The target was a SnoaL-like domain-containing protein.

Target sequence: MSSNGKFDIKNLKRAWESGDVSQLMANYAEGFKQTEMDASTPPSNPRLRTRQQFADVVESGLARGAKMTLSNLVPGQKQAAYGFSCLMPSGVKMVGNTILELKNGKIIKDTTVQVLDK

Starting nanobody (VHH), numbered sequentially along the chain: QVKLEESGGGLVQAGGSLRLSCAASGSISDDYDIGWFRQAPGKEREFVADIDLSDGRTYYADSVKGRFTIYRDNYKNTVYLQMNSLKPEDTAVYYCNAFSVPGQTAYWGQGTQVTVSS

Here is the predicted structure of the unmutated complex.
Amino acid sequence: MSSNGKFDIKNLKRAWESGDVSQLMANYAEGFKQTEMDASTPPSNPRLRTRQQFADVVESGLARGAKMTLSNLVPGQKQAAYGFSCLMPSGVKMVGNTILELKNGKIIKDTTVQVLDK
Amino acid sequence: QVKLEESGGGLVQAGGSLRLSCAASGSISDDYDIGWFRQAPGKEREFVADIDLSDGRTYYADSVKGRFTIYRDNYKNTVYLQMNSLKPEDTAVYYCNAFSVPGQTAYWGQGTQVTVSS
């Protein structure tokens, strides 16, 4: 008796690692928001992205050959989490951790903390 | 905030040339890549060319190597795409894109139409 949209973090990993933007964005709800923090943002004013802003960043990076690897997958149905690394062809590297909030099998919120290796 | 304006599109016969311009307003630091993407009817937007503002390195899709050249005006906040030996397959809306990996910030222009007639 499965409702539509059961969340599968292994599918998310495959989508990120394939670089298929349409397949990836299908996991994200229409009202999705991302909160992203790194060394360049103050803790009281993190970087906030709408679904479209997030999609723009993802497309811009993946189409340029950004290589994402997801690890340390923590499955769940209300929350999930993963670690990641990202390598740009330029040599820029990032590593981080993301906590996801889920509703109806879709990601509604992403909280990401990351650091650059460059 | 960065705003991108494309210009230089138009109708041209196969074998001809066009130069596209992408004028950026606002502050662009040297950690941005400025590039061109294109979208033909019924297709996903695809990468064409990119220039790394920090070191001037350029990257090209295989389909345009040897025919297209991306470059920056040292005195203007403008990136150009010189398109030579144009083919009907190059017909698309061409979008300028600015992308910063450290900030994971992306901006798209509105696009300029290029039509190559046989």
């Amino acid at each position: 008796m499965s409702s539509n949209g059961k969340f599968d973090i292994k599918n998310l990993k495959r989508a990120w690692e394939s670089g298929d933007v349409s397949q990836l964005m299908a996991n994200y709800a229409e009202g999705f928001k991302q909160t992203e923090m790194d060394a360049s943002t103050p803790p009281s004013n993190p970087r906030l992205r709408t679904r479209q802003q997030f999609a723009d960043v993802v497309e811009s990076g993946l189409a340029r050959g950004a290589k994402m690897t997801l690890s340390n997958l923590v499955p769940g149905q209300k929350q999930a989490a993963y670690g990641f690394s990202c390598l740009m062809p330029s040599g820029v590297k990032m590593v981080g951790n993301t906590i996801l909030e889920l509703k109806n099998g879709k990601i509604i919120k992403d909280t990401t903390v990351q650091v650059l290796d460059k | 905030q960065v705003k991108l304006e494309e210009s230089g599109g138009g109708l041209v016969q196969a074998g001809g040339s066009l130069r596209l311009s992408c004028a950026a307003s606002g502050s662009i630091s040297d950690d941005y890549d400025i590039g061109w993407f294109r979208q033909a009817p019924g297709k996903e937007r695809e990468f064409v060319a990119d220039i790394d503002l920090s070191d001037g390195r350029t990257y090209y899709a295989d389909s345009v190597k040897g025919r297209f050249t991306i470059y920056r005006d040292n005195y203007k906040n403008t990136v150009y795409l010189q398109m030579n030996s144009l083919k009907p397959e190059d017909t698309a809306v061409y979008y300028c894109n600015a992308f910063s990996v450290p900030g994971q910030t992306a901006y798209w222009g509105q696009g300029t139409q290029v039509t190559v007639s046989s």

All structures and changes in binding were predicted by computer, not measured at the bench.

The first mutant, G35R + Q104G, was expected to be a far weaker binder than the starting design, which remained the parent sequence. In CDR3, Q104 had lain against target M94 and hydrogen-bonded to target Q114, with a backbone hydrogen bond to target R49. Glycine removed that side chain, while arginine at CDR1 position 35 added bulk and positive charge near target R64. Either could have contributed, but the mutant could not be placed reliably on the target.

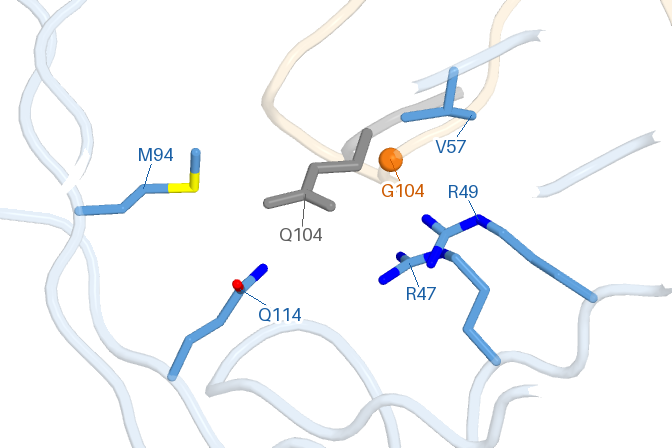
Q104G laid onto the parent's pose near target R49, M94 and Q114, with the old side chain in gray, the new residue in orange and target residues in blue. The close-ups each come from a single predicted structure, whose polar contacts are dashed; the discussion ignores those that don't recur across predictions.

F99T + A106M was predicted to be very harmful. Both CDR3 residues had rested on a target helix, F99 against its S60, G61 and R64, and A106 against its D56 and V57. No convincing complex emerged. Threonine was probably too small to replace the aromatic ring, although an effect of the longer methionine could not be excluded.

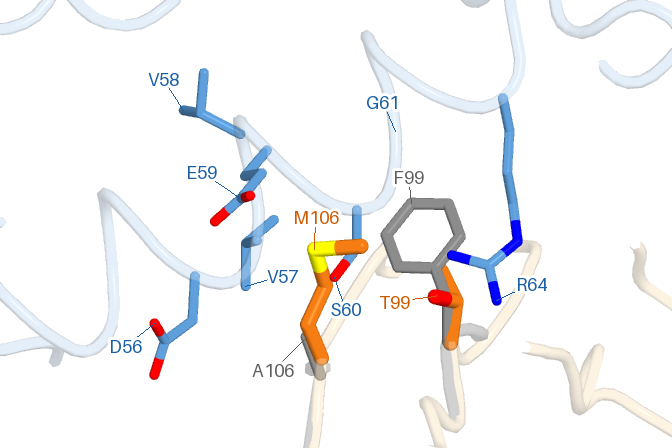
F99T + A106M laid onto the parent's pose, beside target D56, V57, S60, G61 and R64.

With D50I + F99H + Q104H, the nanobody was expected to bind far more weakly. D50 in CDR2 had formed a salt bridge with target R64, which isoleucine cannot do. The histidines put a smaller, more polar ring at position 99 and replaced the glutamine that had reached target Q114. The mutant's placement was too uncertain to show which change mattered.

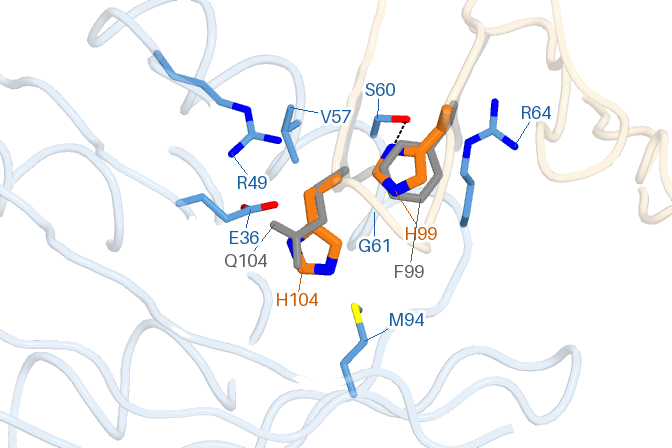
Q104H and F99H, with target E36, R49, S60, G61, R64 and M94.

The combination G35V + G103A + A106H was predicted to do severe harm. Each substitution enlarged a small residue close to the target: G35 had grazed target R64, G103 had made backbone hydrogen bonds to target R47 and R49, and A106 had sat against the helix. Crowding was a plausible cause, but there was no dependable structure to confirm it.

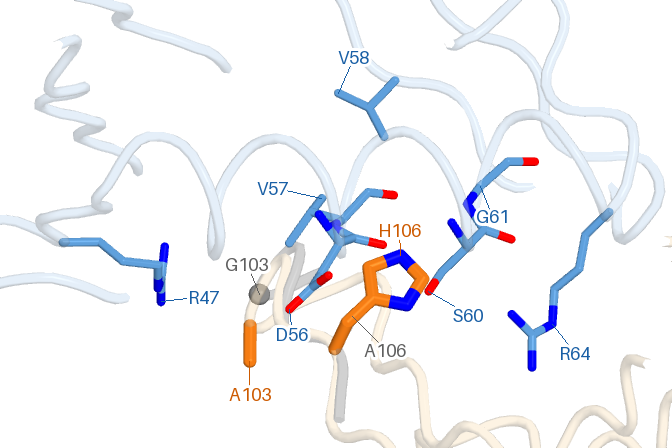
A106H and G103A laid onto the parent's pose, near target R47, D56, V57 and S60.

A much weaker binder was expected from D52I + F99K + A106L, which had no well-defined position on the target. D52 had only brushed target S90, whereas F99 and A106 had been seated on the helix. Lysine was a likely culprit, since it exchanged a flat ring for a flexible, positive side chain beside target R64, but it was not tested alone.

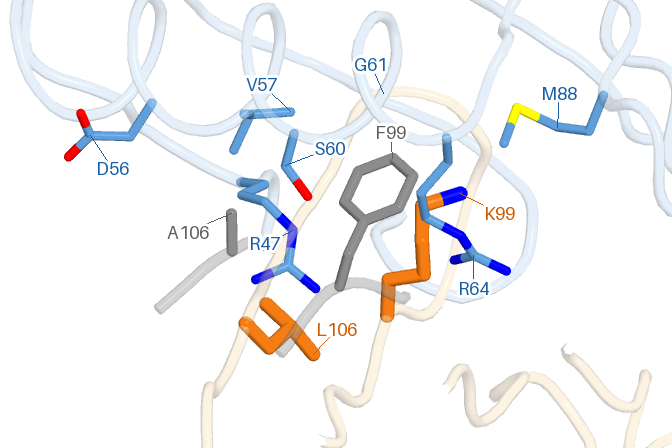
F99K and A106L, with target D56, V57, S60, G61, R64 and M88.

The single substitution G103L was predicted to be harmless, though it brought no gain and was not adopted. Leucine kept the backbone hydrogen bond to target R47 but lost the one to target R49, and binder A106 lost its contact with target D56. Position 103 evidently had room for a large side chain, perhaps because its contact ran through the backbone. This made G103A a less likely cause of the earlier failure.

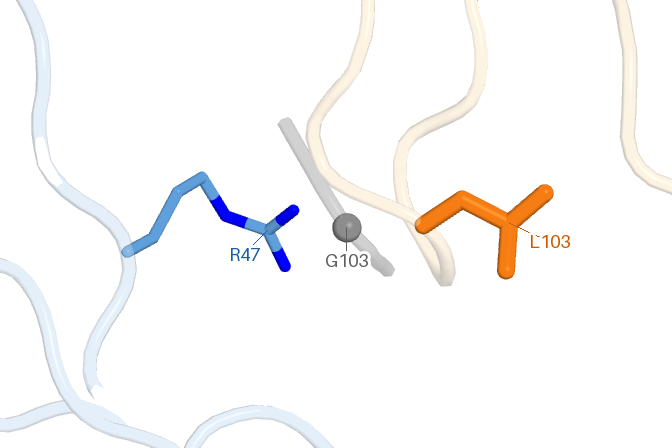
G103L beside target R47.

G103L + Q104S left predicted binding about the same, and the parent sequence was retained. L103 and S104 made backbone hydrogen bonds to target R47 and R49, respectively, but the short serine no longer reached target M94 or Q114. Those glutamine contacts therefore appeared dispensable, and their loss alone was unlikely to explain the first mutant.

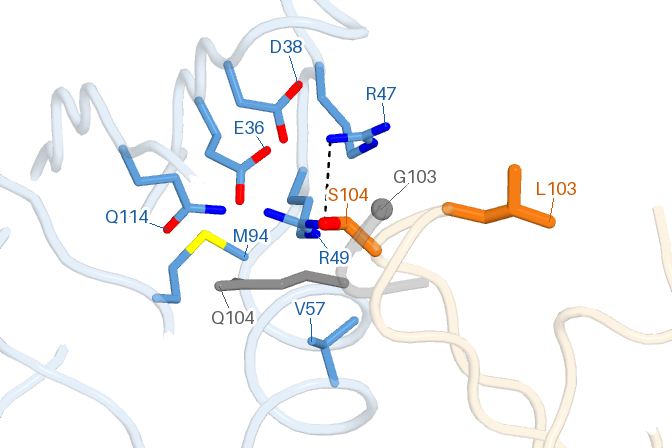
G103L + Q104S, with target E36, R47, R49, M94 and Q114.

G35E + F99H + G103V was predicted to be highly harmful and yielded no credible complex. Glutamate near target R64 might seem complementary, but a charged group needs space and suitable geometry to form a salt bridge. The mutant also replaced the phenyl ring of F99 on the helix. Since position 103 had accepted leucine, suspicion fell mainly on the other two substitutions.

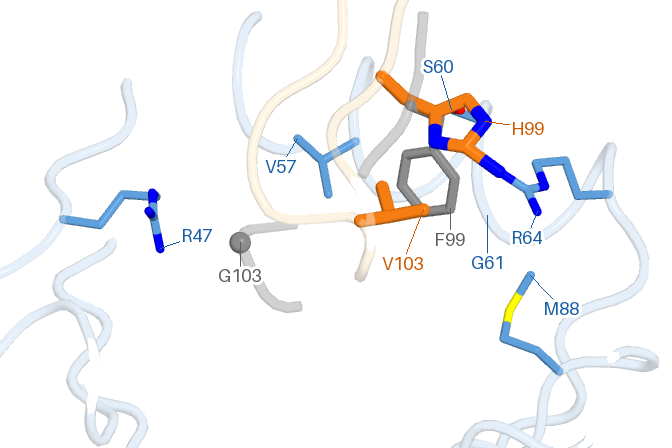
F99H and G103V, with target R47, S60, G61, R64 and M88.

D33N, in CDR1, was predicted to be helpful, and this mutant became the parent sequence. Aspartate and asparagine both made only glancing contact with target R64, so the contacts did not explain the gain. The substitution preserved size while removing a negative charge, showing that an acidic residue near an arginine was not automatically favored.

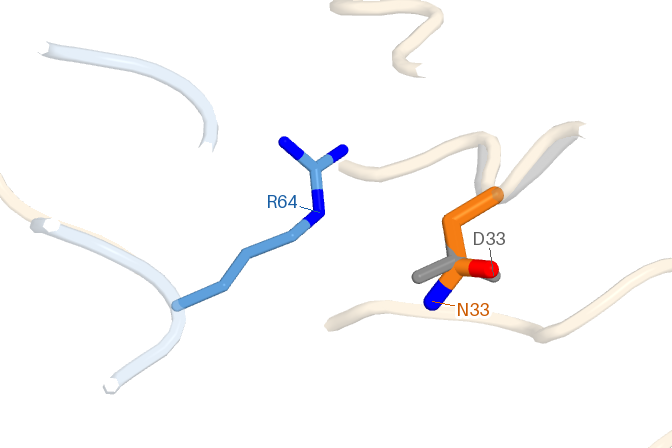
D33N beside target R64.

Adding P102I + G103L gave what was expected to be a stronger binder, and both substitutions were carried forward with D33N. Isoleucine lay against target L116 as proline had, and L103 preserved the backbone hydrogen bond to target R47. A branched hydrophobic side chain may have fitted that leucine better, or removing proline may have relaxed the loop. The earlier neutrality of G103L pointed toward P102I, but the parent had since changed and the pair could have acted together.

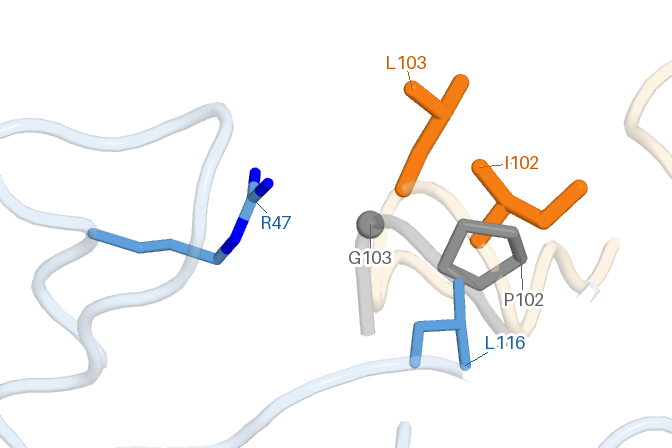
P102I + G103L, with target R47 and L116.

For I34D + N97Q + L103D, the prediction was a large loss of binding, with no trustworthy arrangement of the two chains. N97 had hydrogen-bonded to target S60 and R64, and glutamine's extra methylene could have upset that geometry. I34 had scarcely met target R64, but this position usually points into a nanobody's core, where a charge is costly. Aspartate also replaced the leucine beside target R47, and the three effects could not be separated.

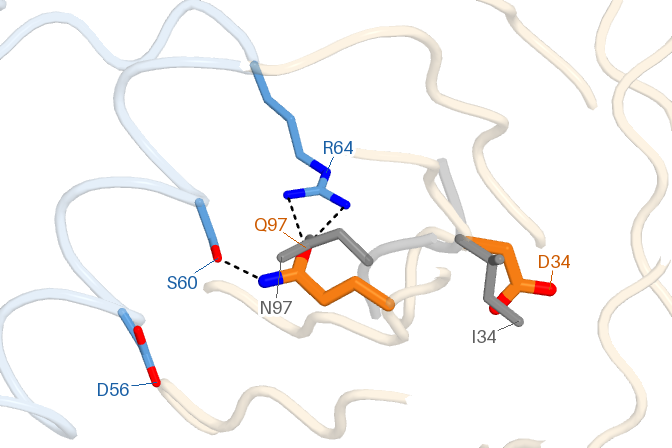
N97Q and I34D, with target D56, S60 and R64.

F99W + A106L was expected to be a weaker binder and was set aside. Tryptophan kept the contacts with target S60, G61 and R64 and reached target M88, while leucine still met target D56 and V57. New contacts appeared elsewhere, including a salt bridge from binder R45 to target D56. However, target R64 lost its packing with binder F47 and its backbone hydrogen bond with binder N97, and binder Q104 left target M94. The bulkier pair seemed to fit at the expense of its neighbors.

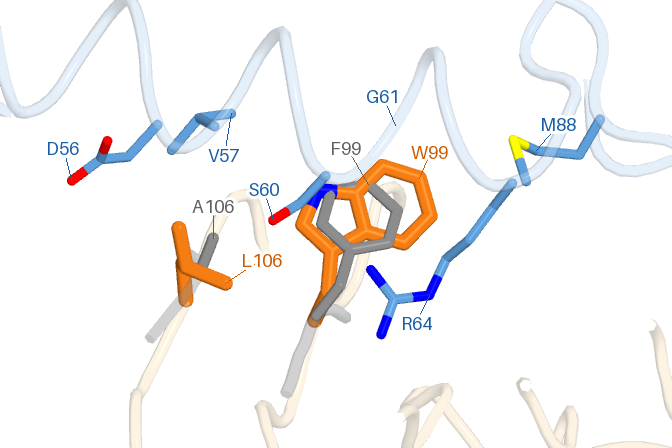
F99W + A106L, with target D56, V57, S60, G61, R64 and M88.

The CDR3 mutant V101A + Q104S + T105Q was predicted to bind more strongly and became the new parent sequence. Alanine kept valine's contact with target M88 but gave up target V92 and M94, and binder I102 now reached that valine. S104 also left target M94, yet stayed against target R47 and added hydrogen bonds to target E36 and R49 alongside its backbone bond to the latter. Q105, like threonine, only skirted target R47 and V57. A small hydroxyl suited to this charged patch offered a plausible explanation, although no substitution was isolated and Q104S had brought no gain in an earlier background.

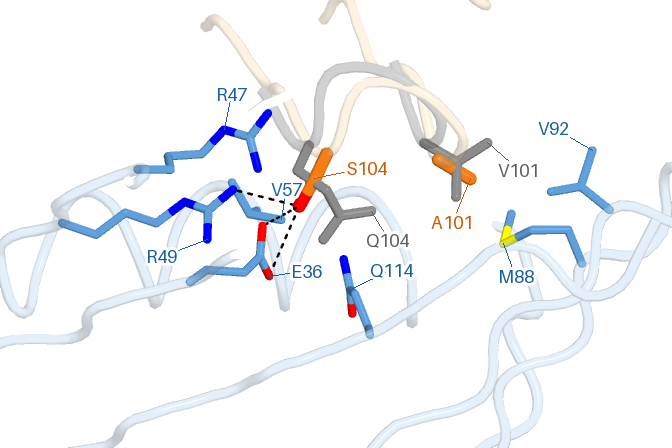
Q104S and V101A, with target E36, R47, R49, M88 and V92.

In CDR2, D52S + G56D + R57V was predicted to be harmless but no improvement, so the parent sequence stood. Serine lost the marginal contact of D52 with target S90, and binder positions 56 and 57 had no consistent partner before or after. These changes in charge probably mattered little because they lay at or beyond the edge of the interface.

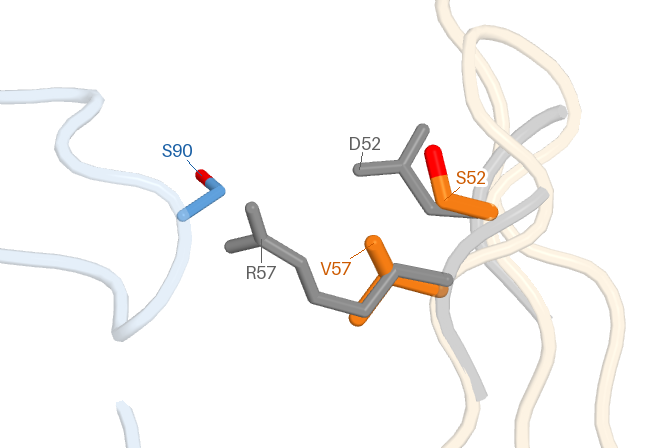
Binder substitutions D52S and R57V, with target S90.

G35D + D52T + N97D was expected to be a far weaker binder, and its position on the target was unresolved. Aspartate matches asparagine in size, but its charged side chain cannot donate a hydrogen bond, which may have disrupted the bonds from N97 to target S60 and R64. Together with G35D, it also added negative charge around an arginine already paired with binder D50. D52T seemed least suspect, since that position had tolerated serine.

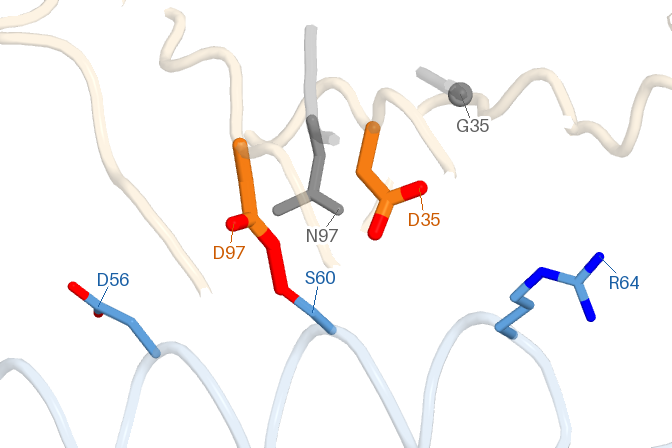
N97D and G35D, with target D56, S60 and R64.

On its own, F99S was predicted to be very harmful. The phenyl ring had covered target S60, G61, R64 and M88, whereas serine offered only a hydrogen bond to target S60. The loop's other contacts shifted too: A101 left target M88, I102 left target V92, and L103 lost its bond to target R47 while settling against target G61 and M88. A helical glycine leaves a shallow hollow that a flat ring can fill, and a small polar group apparently could not compensate. This supported a role for F99 replacement in the earlier failures.

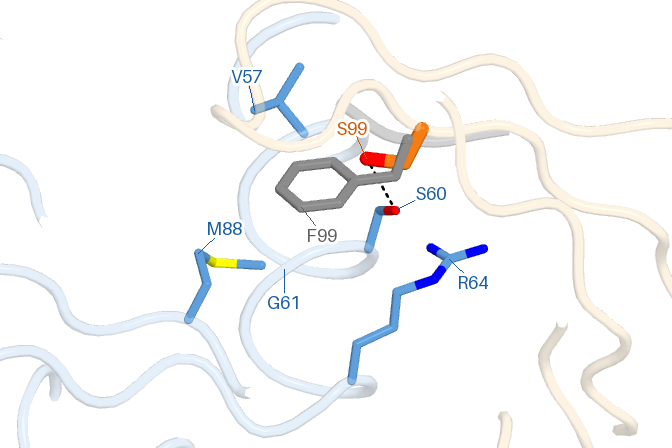
F99S, with target V57, S60, G61, R64 and M88.

D52S + R57V made no appreciable difference to predicted binding and was not kept. The faint contact with target S90 disappeared again, and neither new side chain engaged the target consistently. Comparison with the earlier CDR2 mutant suggested that G56D had also been of little consequence.

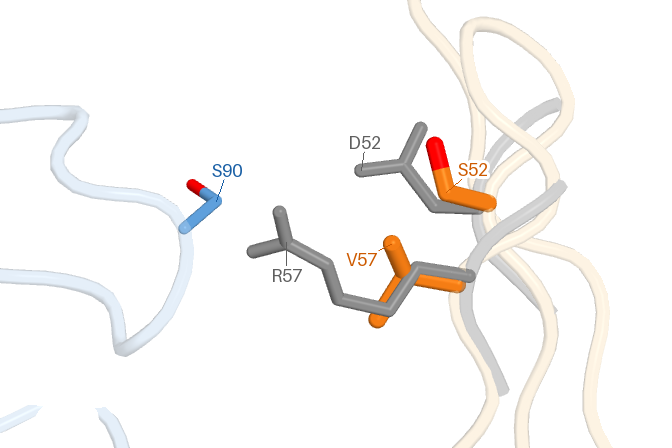
Binder substitutions D52S + R57V, shown with target S90.

The best design carried D33N + V101A + P102I + G103L + Q104S + T105Q. It was expected to be a far stronger binder than the starting nanobody, and its interface was modelled with confidence.

Final sequence: QVKLEESGGGLVQAGGSLRLSCAASGSISDDYNIGWFRQAPGKEREFVADIDLSDGRTYYADSVKGRFTIYRDNYKNTVYLQMNSLKPEDTAVYYCNAFSAILSQAYWGQGTQVTVSS

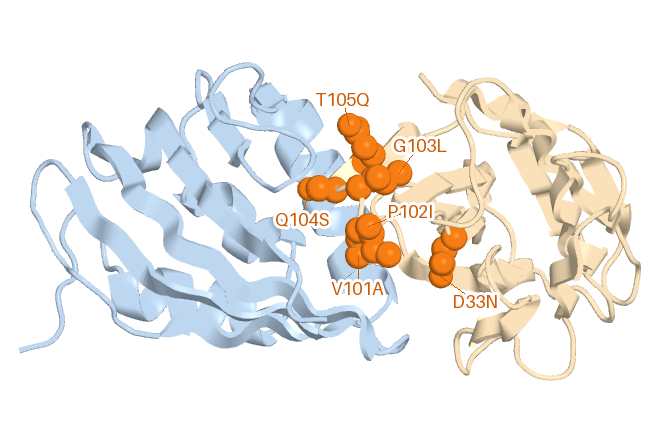
The whole final complex, with the target in pale blue, the binder in pale orange and side chains that differ from the start as orange spheres.

Overall, the predictions favored a binder that covered the target helix from D56 to R64. Phenylalanine at binder position 99 was the best-supported requirement. Around it, the preferred design kept D50 for a salt bridge to target R64, N97 for hydrogen bonds to target S60 and R64, and small residues at positions 35 and 106, although these four were only ever changed in combinations. Framework residues, never varied, completed the surface: F37 and F47 met target A63, R45 paired with target E59, and W108 lay against target D56 and E59.

On the target's strands, the predictions allowed more variety. They favored, as a set, a small A101 against target M88, a hydrophobic I102 against target V92 and L116, a backbone hydrogen bond from L103 to target R47, and a short, polar S104 beside target E36 and R49. Asparagine was preferred to aspartate at binder position 33, while the changes tolerated at binder positions 52, 56 and 57 offered no gain. The clearest thing to avoid was a small or polar replacement for F99, followed, less certainly, by bulk or charge at position 35, enlargement of A106, and disturbance of the binder's polar contacts with target R64.